Mutating a nanobody against a DUF2004 protein

The target was a DUF2004 domain-containing protein from Bacteroidaceae.

Target sequence: MKTQVTHLGMIDSENRQQSYGARIQLDGKEVYVDLNFYTLRPDASGWAEVYEDYITHLAEHRRTVETALRRDFEKGGIVRKYIDCHLKELPSSILEKMLAPAPPSLSPEERLLSLLSLKRIGLYPGDDAYAVWDYTPGWQYTDQLIVGNTDEAGKLEYVSWES

Starting nanobody, numbered sequentially along its chain: QVQLQESGGGLVQAGGSLRLSCAASGYIPGLHFMGWYRQAPGKEREFVAAIIFDDRTEYADSVKGRFTISRDNAKNTVYLQMNSLKPEDTAVYYCAAKVFGKRVKKYWGQGTQVTVSS

The two are predicted to dock like this:
């Protein structure tokens, strides 16, 4: 059965090998959204309604995720460790360039935190952590990600550092 | 498991051109990043260029305007056209791929030498 969904067009959820994705605008920024059926049972129903509800509330979910990233940073969690590692380990010339867009009046840590940019939202119907929200300051500076993981309702489940 | 095969390296005079190729084996769902890094002797591996999420391209500042990345999706192959080569472009060039799943997995080729003589 093929189903039409917002942004991604016609979806065949039974074709587990096909990747479905598109660039969208979210709060004025380009983000890649992809939909993946690896973990969905064959013959499962109801995934499209969950998808549409999630997509309808992306801006709200983004705020939830980004609030959680800041809270994790303030508590000395994985976001703080990610930031401290990059400030310590990257060459000065790369750091200067990476940090340049952020106000110099901020501490380096606050500058890098402000530069974590959402690049991708991956959706996984049937998975217990429905969505992954991938952040980086830029592919040219680092291949490591901060990831927010949410359920189907956009509730933050955990933050992870993916390398 | 992704296997990457680079080709196209070699020796070239300053101002010359080379074209690198990198082919990924098989059909790979989630293969949304293919690109190039390079490593000169005694230096850290650095980003050069990538195609990300369909047709979005990114370049290191040091190569903008001289290098062009392109992709043949039917062949899972990316190309790096390198023009106006300089001796400082001398390095081993590594193809890189990222497969986007619940976790992003990174794969490297074995590298191809580019040497730019002055």
């Amino acid at each position: 059965m093929k189903t039409q969904v917002t942004h991604l067009g016609m979806i065949d959820s039974e074709n587990r090998q096909q990747s479905y994705g598109a660039r969208i605008q979210l709060d004025g920024k380009e983000v890649y959204v992809d939909l993946n059926f690896y973990t969905l049972r064959p013959d499962a129903s109801g995934w499209a309604e969950v998808y549409e509800d999630y997509i309808t509330h992306l801006a709200e979910h983004r705020r939830t995720v980004e609030t959680a990233l800041r809270r994790d940073f303030e508590k000395g969690g994985i976001v703080r460790k990610y930031i401290d590692c990059h400030l310590k380990e990257l060459p000065s010339s790369i750091l200067e360039k990476m940090l340049a867009p952020a106000p110099p009046s901020l501490s380096p840590e606050e500058r890098l935190l402000s530069l974590l940019s959402l690049k991708r939202i991956g959706l996984y119907p049937g998975d217990d952590a429905y969505a992954v929200w991938d952040y980086t300051p830029g592919w040219q500076y680092t291949d490591q990600l901060i990831v927010g993981n949410t359920d189907e309702a956009g509730k933050l489940e955990y933050v992870s550092w993916e390398s | 498991q992704v296997q990457l095969q680079e080709s196209g390296g070699g020796l070239v005079q300053a101002g010359g051109s080379l074209r690198l190729s990198c082919a990924a084996s098989g059909y790979i769902p989630g293969l949304h990043f293919m690109g190039w890094y390079r490593q000169a002797p005694g230096k850290e591996r650095e980003f050069v260029a990538a195609i990300i999420f369909d047709d979005r391209t990114e370049y290191a500042d040091s190569v903008k305007g001289r290098f062009t990345i392109s992709r043949d999706n039917a062949k899972n192959t990316v190309y790096l056209q390198m023009n106006s080569l300089k001796p400082e472009d001398t390095a081993v060039y590594y193809c890189a791929a990222k497969v986007f799943g619940k976790r992003v997995k990174k794969y490297w080729g074995q590298g191809t030498q580019v040497t730019v003589s002055s």

All structures and outcomes here were computed by a predictive model rather than measured, and real binding may differ.

Trial 1. My guess from the prediction was that leucine in place of the binder's Tyr59, in CDR2, left binding about unchanged. The tyrosine had no consistent partner, and the leucine only grazed the target's Gln140, so there was probably little to gain or lose. The starting nanobody remained the working design.

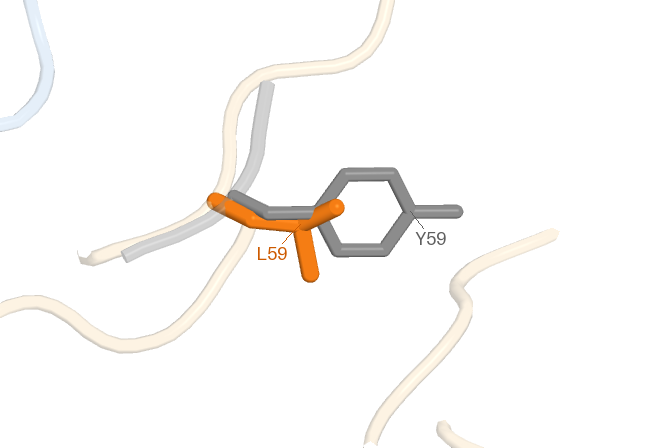
Leucine (orange) in place of Tyr59 (gray), with no target residue (blue in close-ups) near enough to be drawn. Here and below, any dashes link polar atoms that lie close in one sampled model; a bond that most other predictions lack is treated as absent in the text.

Trial 2. With arginine in place of Lys98 and proline in place of Arg103, both in CDR3, predicted affinity was higher than the working design's. Lys98 had only brushed the target's Trp139 and Asp143, whereas Arg98 settled against Asp143. Pro103 gave up a salt bridge to the target's Glu162 but still lay against it. The binder's Val104 traded contact with target Leu145 for a backbone hydrogen bond to Glu162, and its His32 gained a hydrogen bond to target Tyr32. Arginine suits an acidic neighbour and proline may have steadied the loop, but neither mutation could be credited alone. Both were carried forward.

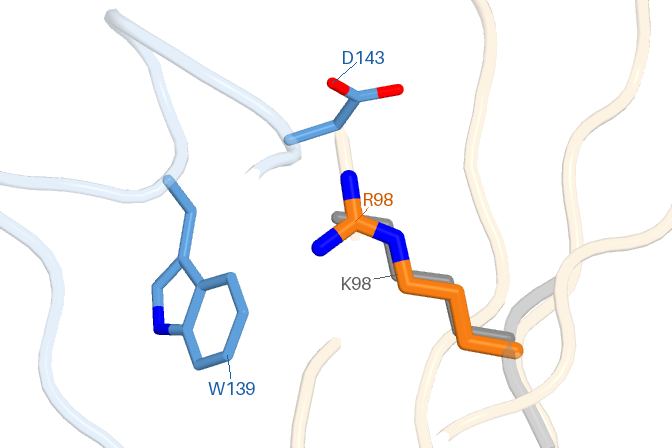
Arginine in place of Lys98, with the target's Trp139 and Asp143.

Trial 3. The binder was modified with threonine in place of Glu58, in CDR2, and its computed affinity held about steady. Threonine sat more snugly against the target's Gln140 than glutamate had, and the binder's Val104 returned to target Leu145. These contacts brought no clear benefit, so Glu58 stayed.

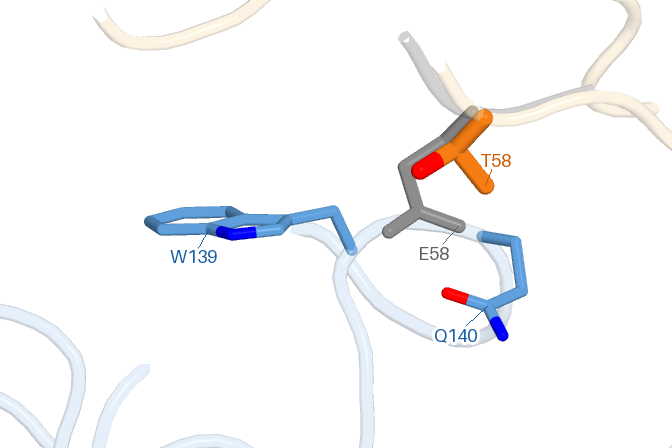
Threonine in place of Glu58, with the target's Trp139 and Gln140.

Trial 4. When it came to proline in place of Phe100, in CDR3, predicted binding got far worse. The phenyl ring had rested against the target's Arg120 and Trp139, while proline only skimmed the target's Tyr38, Arg120 and Tyr124. An aromatic ring pairs well with the flat faces of arginine and tryptophan, and proline probably lacked the reach and surface to replace it. Phe100 was kept.

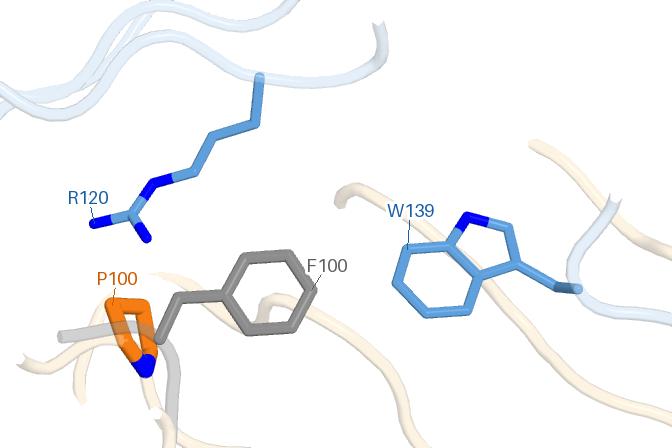
Proline in place of Phe100, with the target's Arg120 and Trp139.

Trial 5. My reading of the prediction was that asparagine in place of Arg56 (CDR2), with tryptophan in place of Lys102 (CDR3), greatly weakened binding. Arg56 had formed a salt bridge with target Glu30 while sitting near the like-charged target Arg23; asparagine hardly met Arg23 and lost the bridge. Lys102 had lain against the target's Tyr124 and Val132, paired with its Asp127 and hydrogen-bonded to its Ala129 backbone. Tryptophan kept none of this and merely grazed target Tyr158. Its bulk may have fitted poorly, though the two mutations' effects could not be separated. Neither was kept.

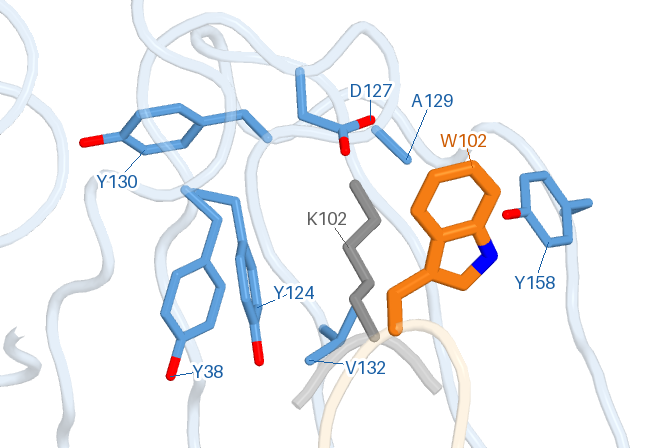
Tryptophan in place of Lys102, with target residues including Tyr124, Asp127, Val132 and Tyr158.

Trial 6. The variant with leucine in place of both Asp55 (CDR2) and Lys102 (CDR3) had far lower predicted affinity than the working design. Asp55 had formed a salt bridge with the target's Arg23, and Lys102 with its Asp127, which uncharged leucines cannot do. No reliable binding arrangement emerged, so there were no new contacts to interpret. Both mutations were dropped.

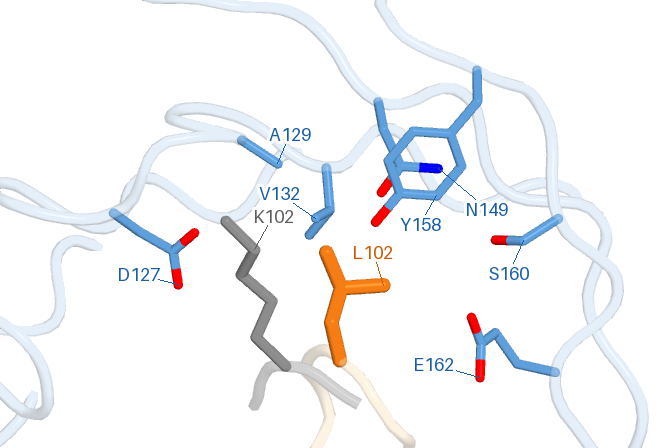
Leucine in place of Lys102, with target residues including Asp127, Ala129 and Val132.

Trial 7. The binder received arginine in place of Tyr27 (CDR1) and isoleucine in place of Phe53 (CDR2), and its modelled affinity fell sharply. Tyr27 had leaned on the target's Gln17 and hydrogen-bonded to its backbone; arginine only brushed target Gln18. Ile53 preserved phenylalanine's backbone hydrogen bond to target Arg23 and its contact with target Tyr32. However, the nanobody shifted, and its Asp55 lost the bridge to Arg23 while its Asp54 came near the like-charged target Glu30. That poorer charge pairing may explain the loss, and either mutation could have caused it. Neither was retained.

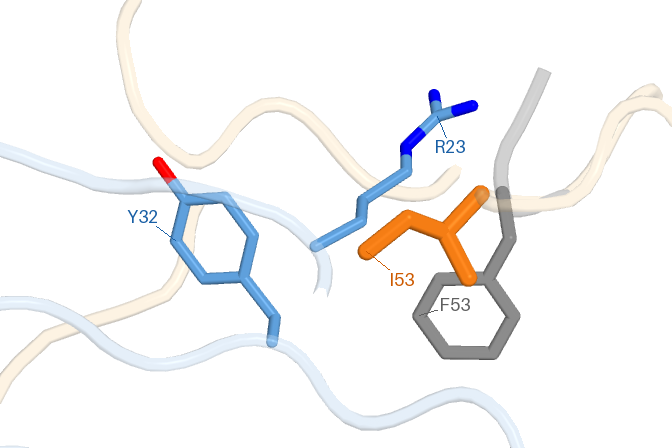
Isoleucine in place of Phe53, with the target's Arg23 and Tyr32 and the old binder laid onto the new pose.

Trial 8. As for histidine in place of Tyr27, expected binding stayed about where it was. The smaller ring lost the hydrogen bond to the target's Gln17 and scarcely reached that residue, which suggested that this CDR1 contact contributed little. The working design kept Tyr27.

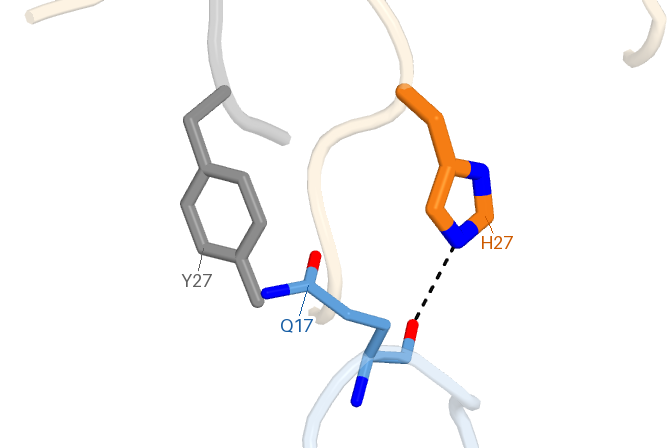
Histidine in place of Tyr27, with the target's Gln17 and the old binder laid onto the new pose.

Trial 9. My guess from the model was that phenylalanine in place of Ile52, in CDR2, weakened binding severely. Both side chains lay against the target's Trp139, but the surroundings changed. The binder's Asp54 took over the bridge to target Arg23 from Asp55, and its framework Asp61 lost a bridge to target Lys97. The larger ring plausibly disturbed the fit around it. Ile52 stayed.

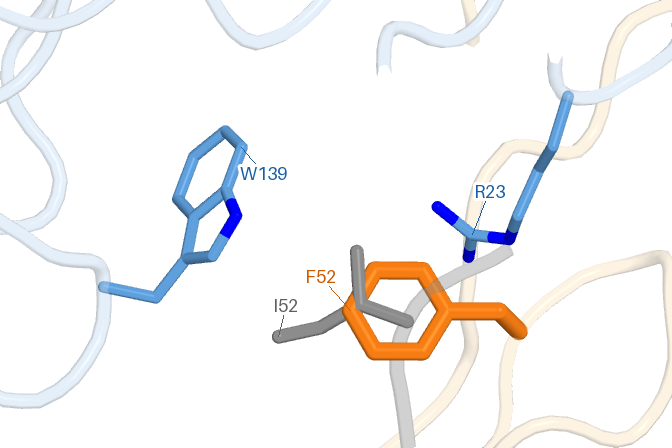
Phenylalanine in place of Ile52, with the target's Arg23 and Trp139.

Trial 10. With isoleucine in place of Lys106, in CDR3, computed affinity was much lower than the working design's. Lysine had lain along the target's Asp143, formed a salt bridge with it and hydrogen-bonded to the backbone of target Ser163. Isoleucine, shorter and uncharged, made only glancing contact with both. The site appeared to favor a long, positive side chain, and Lys106 was kept.

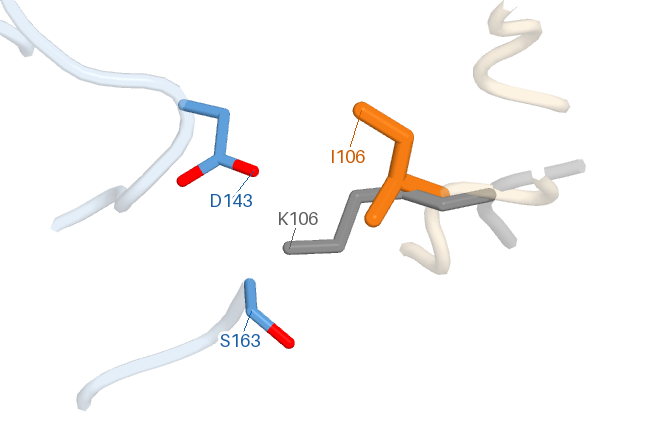
Isoleucine in place of Lys106, with the target's Asp143 and Ser163.

Trial 11. The binder was altered with glutamate in place of His32, in CDR1, and its predicted affinity held roughly steady. Histidine's hydrogen bond and contact with target Tyr32 gave way to contact with target Trp139 and an approach to the like-charged target Asp134. Nearby, the binder's Tyr27 and Pro29 gained hydrogen bonds to the target backbone, while its Phe100 and Lys102 drew away from target Trp139 and Val132, respectively. Gains and losses may have cancelled. His32 remained.

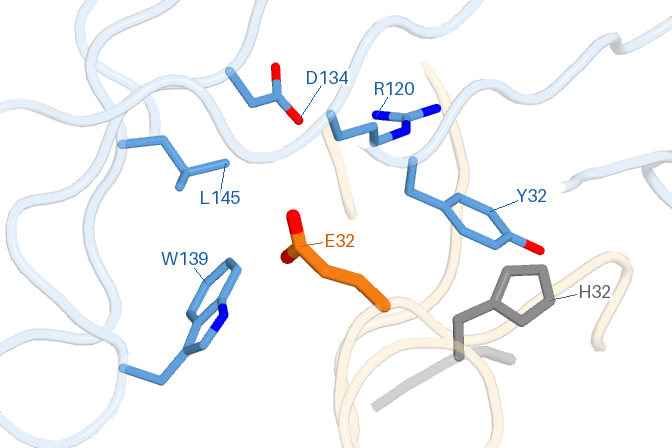
Glutamate in place of His32, with target residues including Tyr32, Asp134 and Trp139.

Trial 12. When it came to leucine in place of Asp55 on its own, modelled binding got far worse. Leucine still rested against the target's Arg23 but could not pair with its charge, so the salt bridge was probably what mattered. This mutation alone could therefore have sufficed for the loss in trial 6, leaving the effect of Leu102 unknown. Asp55 was kept.

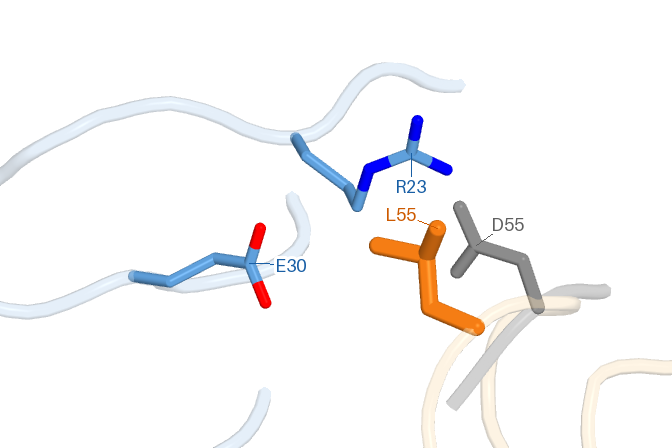
Leucine in place of Asp55, with the target's Arg23 and Glu30.

Trial 13. My reading of the prediction was that proline in place of Lys102 strengthened binding. Proline surrendered the bridge to target Asp127 and the hydrogen bond to target Ala129, but stayed against the target's Tyr124 and Val132, as tryptophan had not. The binder's Phe53 also gained contact with target Lys119, and its Phe100 with target Leu145. A close nonpolar fit, perhaps helped by a stiffer loop, seemed to matter more here than charge. The hydrogen bond from binder His32 to target Tyr32 disappeared and was apparently dispensable. Pro102 joined the working design.

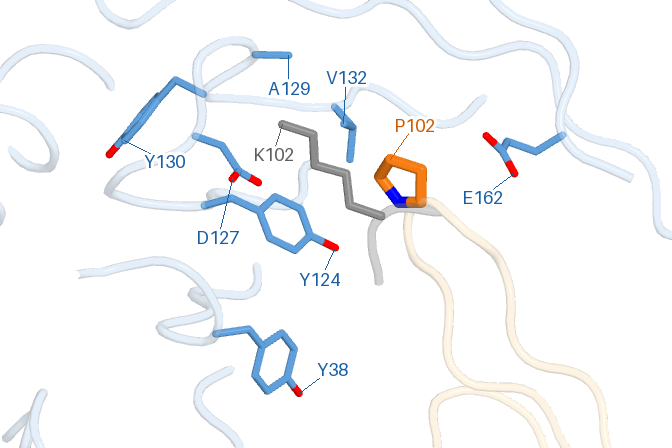
Proline in place of Lys102, with target residues including Tyr124, Asp127, Ala129 and Val132.

Trial 14. The variant with tryptophan in place of His32 and tyrosine in place of Arg56 had far lower expected affinity than the working design. His32 had only lightly touched the target's Tyr32, Asp34 and Arg120, while Arg56 had bridged to its Glu30. Two bulky rings may have been hard to accommodate, but the variant could not be placed reliably on the target, so the cause stayed unclear. Both mutations were discarded.

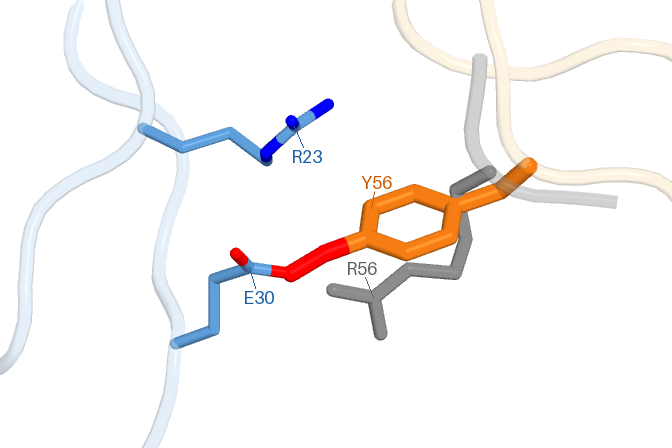
Tyrosine in place of Arg56, with the target's Arg23 and Glu30.

Trial 15. The binder was modified with glutamate in place of Arg56, and its predicted affinity rose. Arginine had paired with the target's Glu30 at the price of sitting beside its positive Arg23. Glutamate instead formed salt bridges with the target's Arg23 and Lys119 and a hydrogen bond with its Trp139. The binder's Ile52 backbone also gained a hydrogen bond to Arg23, and its Glu58 one to target Gln140. Reversing the charge probably turned repulsion into attraction. Glu56 was carried forward.

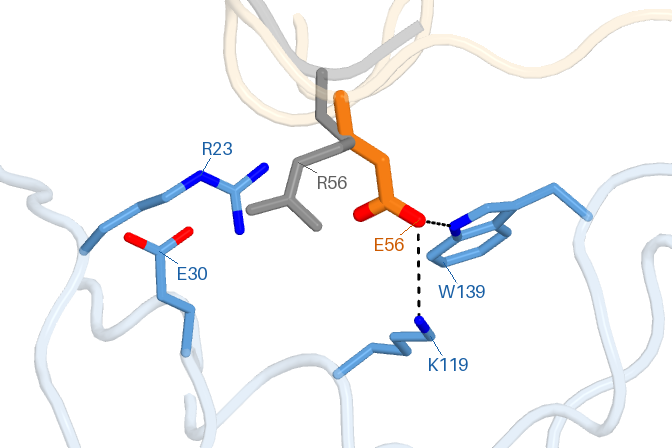
Glutamate in place of Arg56, with the target's Arg23, Glu30, Lys119 and Trp139.

Trial 16. As for leucine in place of Thr57, in CDR2, computed binding stayed about where it was. Neither side chain made lasting contact with the target, which likely explained the indifference. Thr57 stayed.

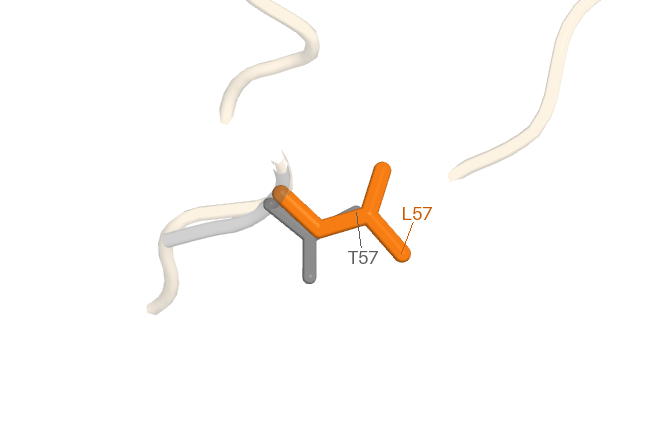
Leucine in place of Thr57, with no target residue near enough to be drawn.

The best design overall came from trial 15 and carried Glu56, Arg98, Pro102 and Pro103. It was predicted to bind far better than the starting nanobody, and its interface was modelled with confidence.

Final sequence: QVQLQESGGGLVQAGGSLRLSCAASGYIPGLHFMGWYRQAPGKEREFVAAIIFDDETEYADSVKGRFTISRDNAKNTVYLQMNSLKPEDTAVYYCAARVFGPPVKKYWGQGTQVTVSS

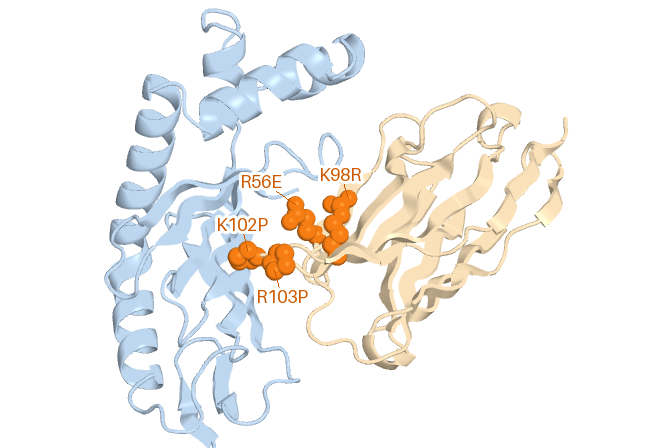
The whole final complex, with the target pale blue, the binder pale orange and the side chains that differ from the start as orange spheres.

In CDR2, the predictions favored acidic side chains at 55 and 56, facing the target's basic Arg23 and Lys119, and a moderately sized hydrophobic Ile52 against its Trp139. The binder's Phe53 made broad contact, though it was never mutated alone. In CDR3, they favored an aromatic ring at 100 against the target's Arg120 and Trp139, a compact proline at 102 against its Tyr124 and Val132, and a positive Lys106 beside its Asp143. The binder's Arg98 and Pro103 were supported only as a pair, while positions 27, 32, 57, 58 and 59 each tolerated the single mutation tried. The predictions argued against replacing the charges at 55 or 106 with hydrophobic side chains, putting a larger ring at 52 or putting proline at 100. Less certainly, because the mutations came in pairs, they also disfavored bulky aromatics at 32, 56 and 102.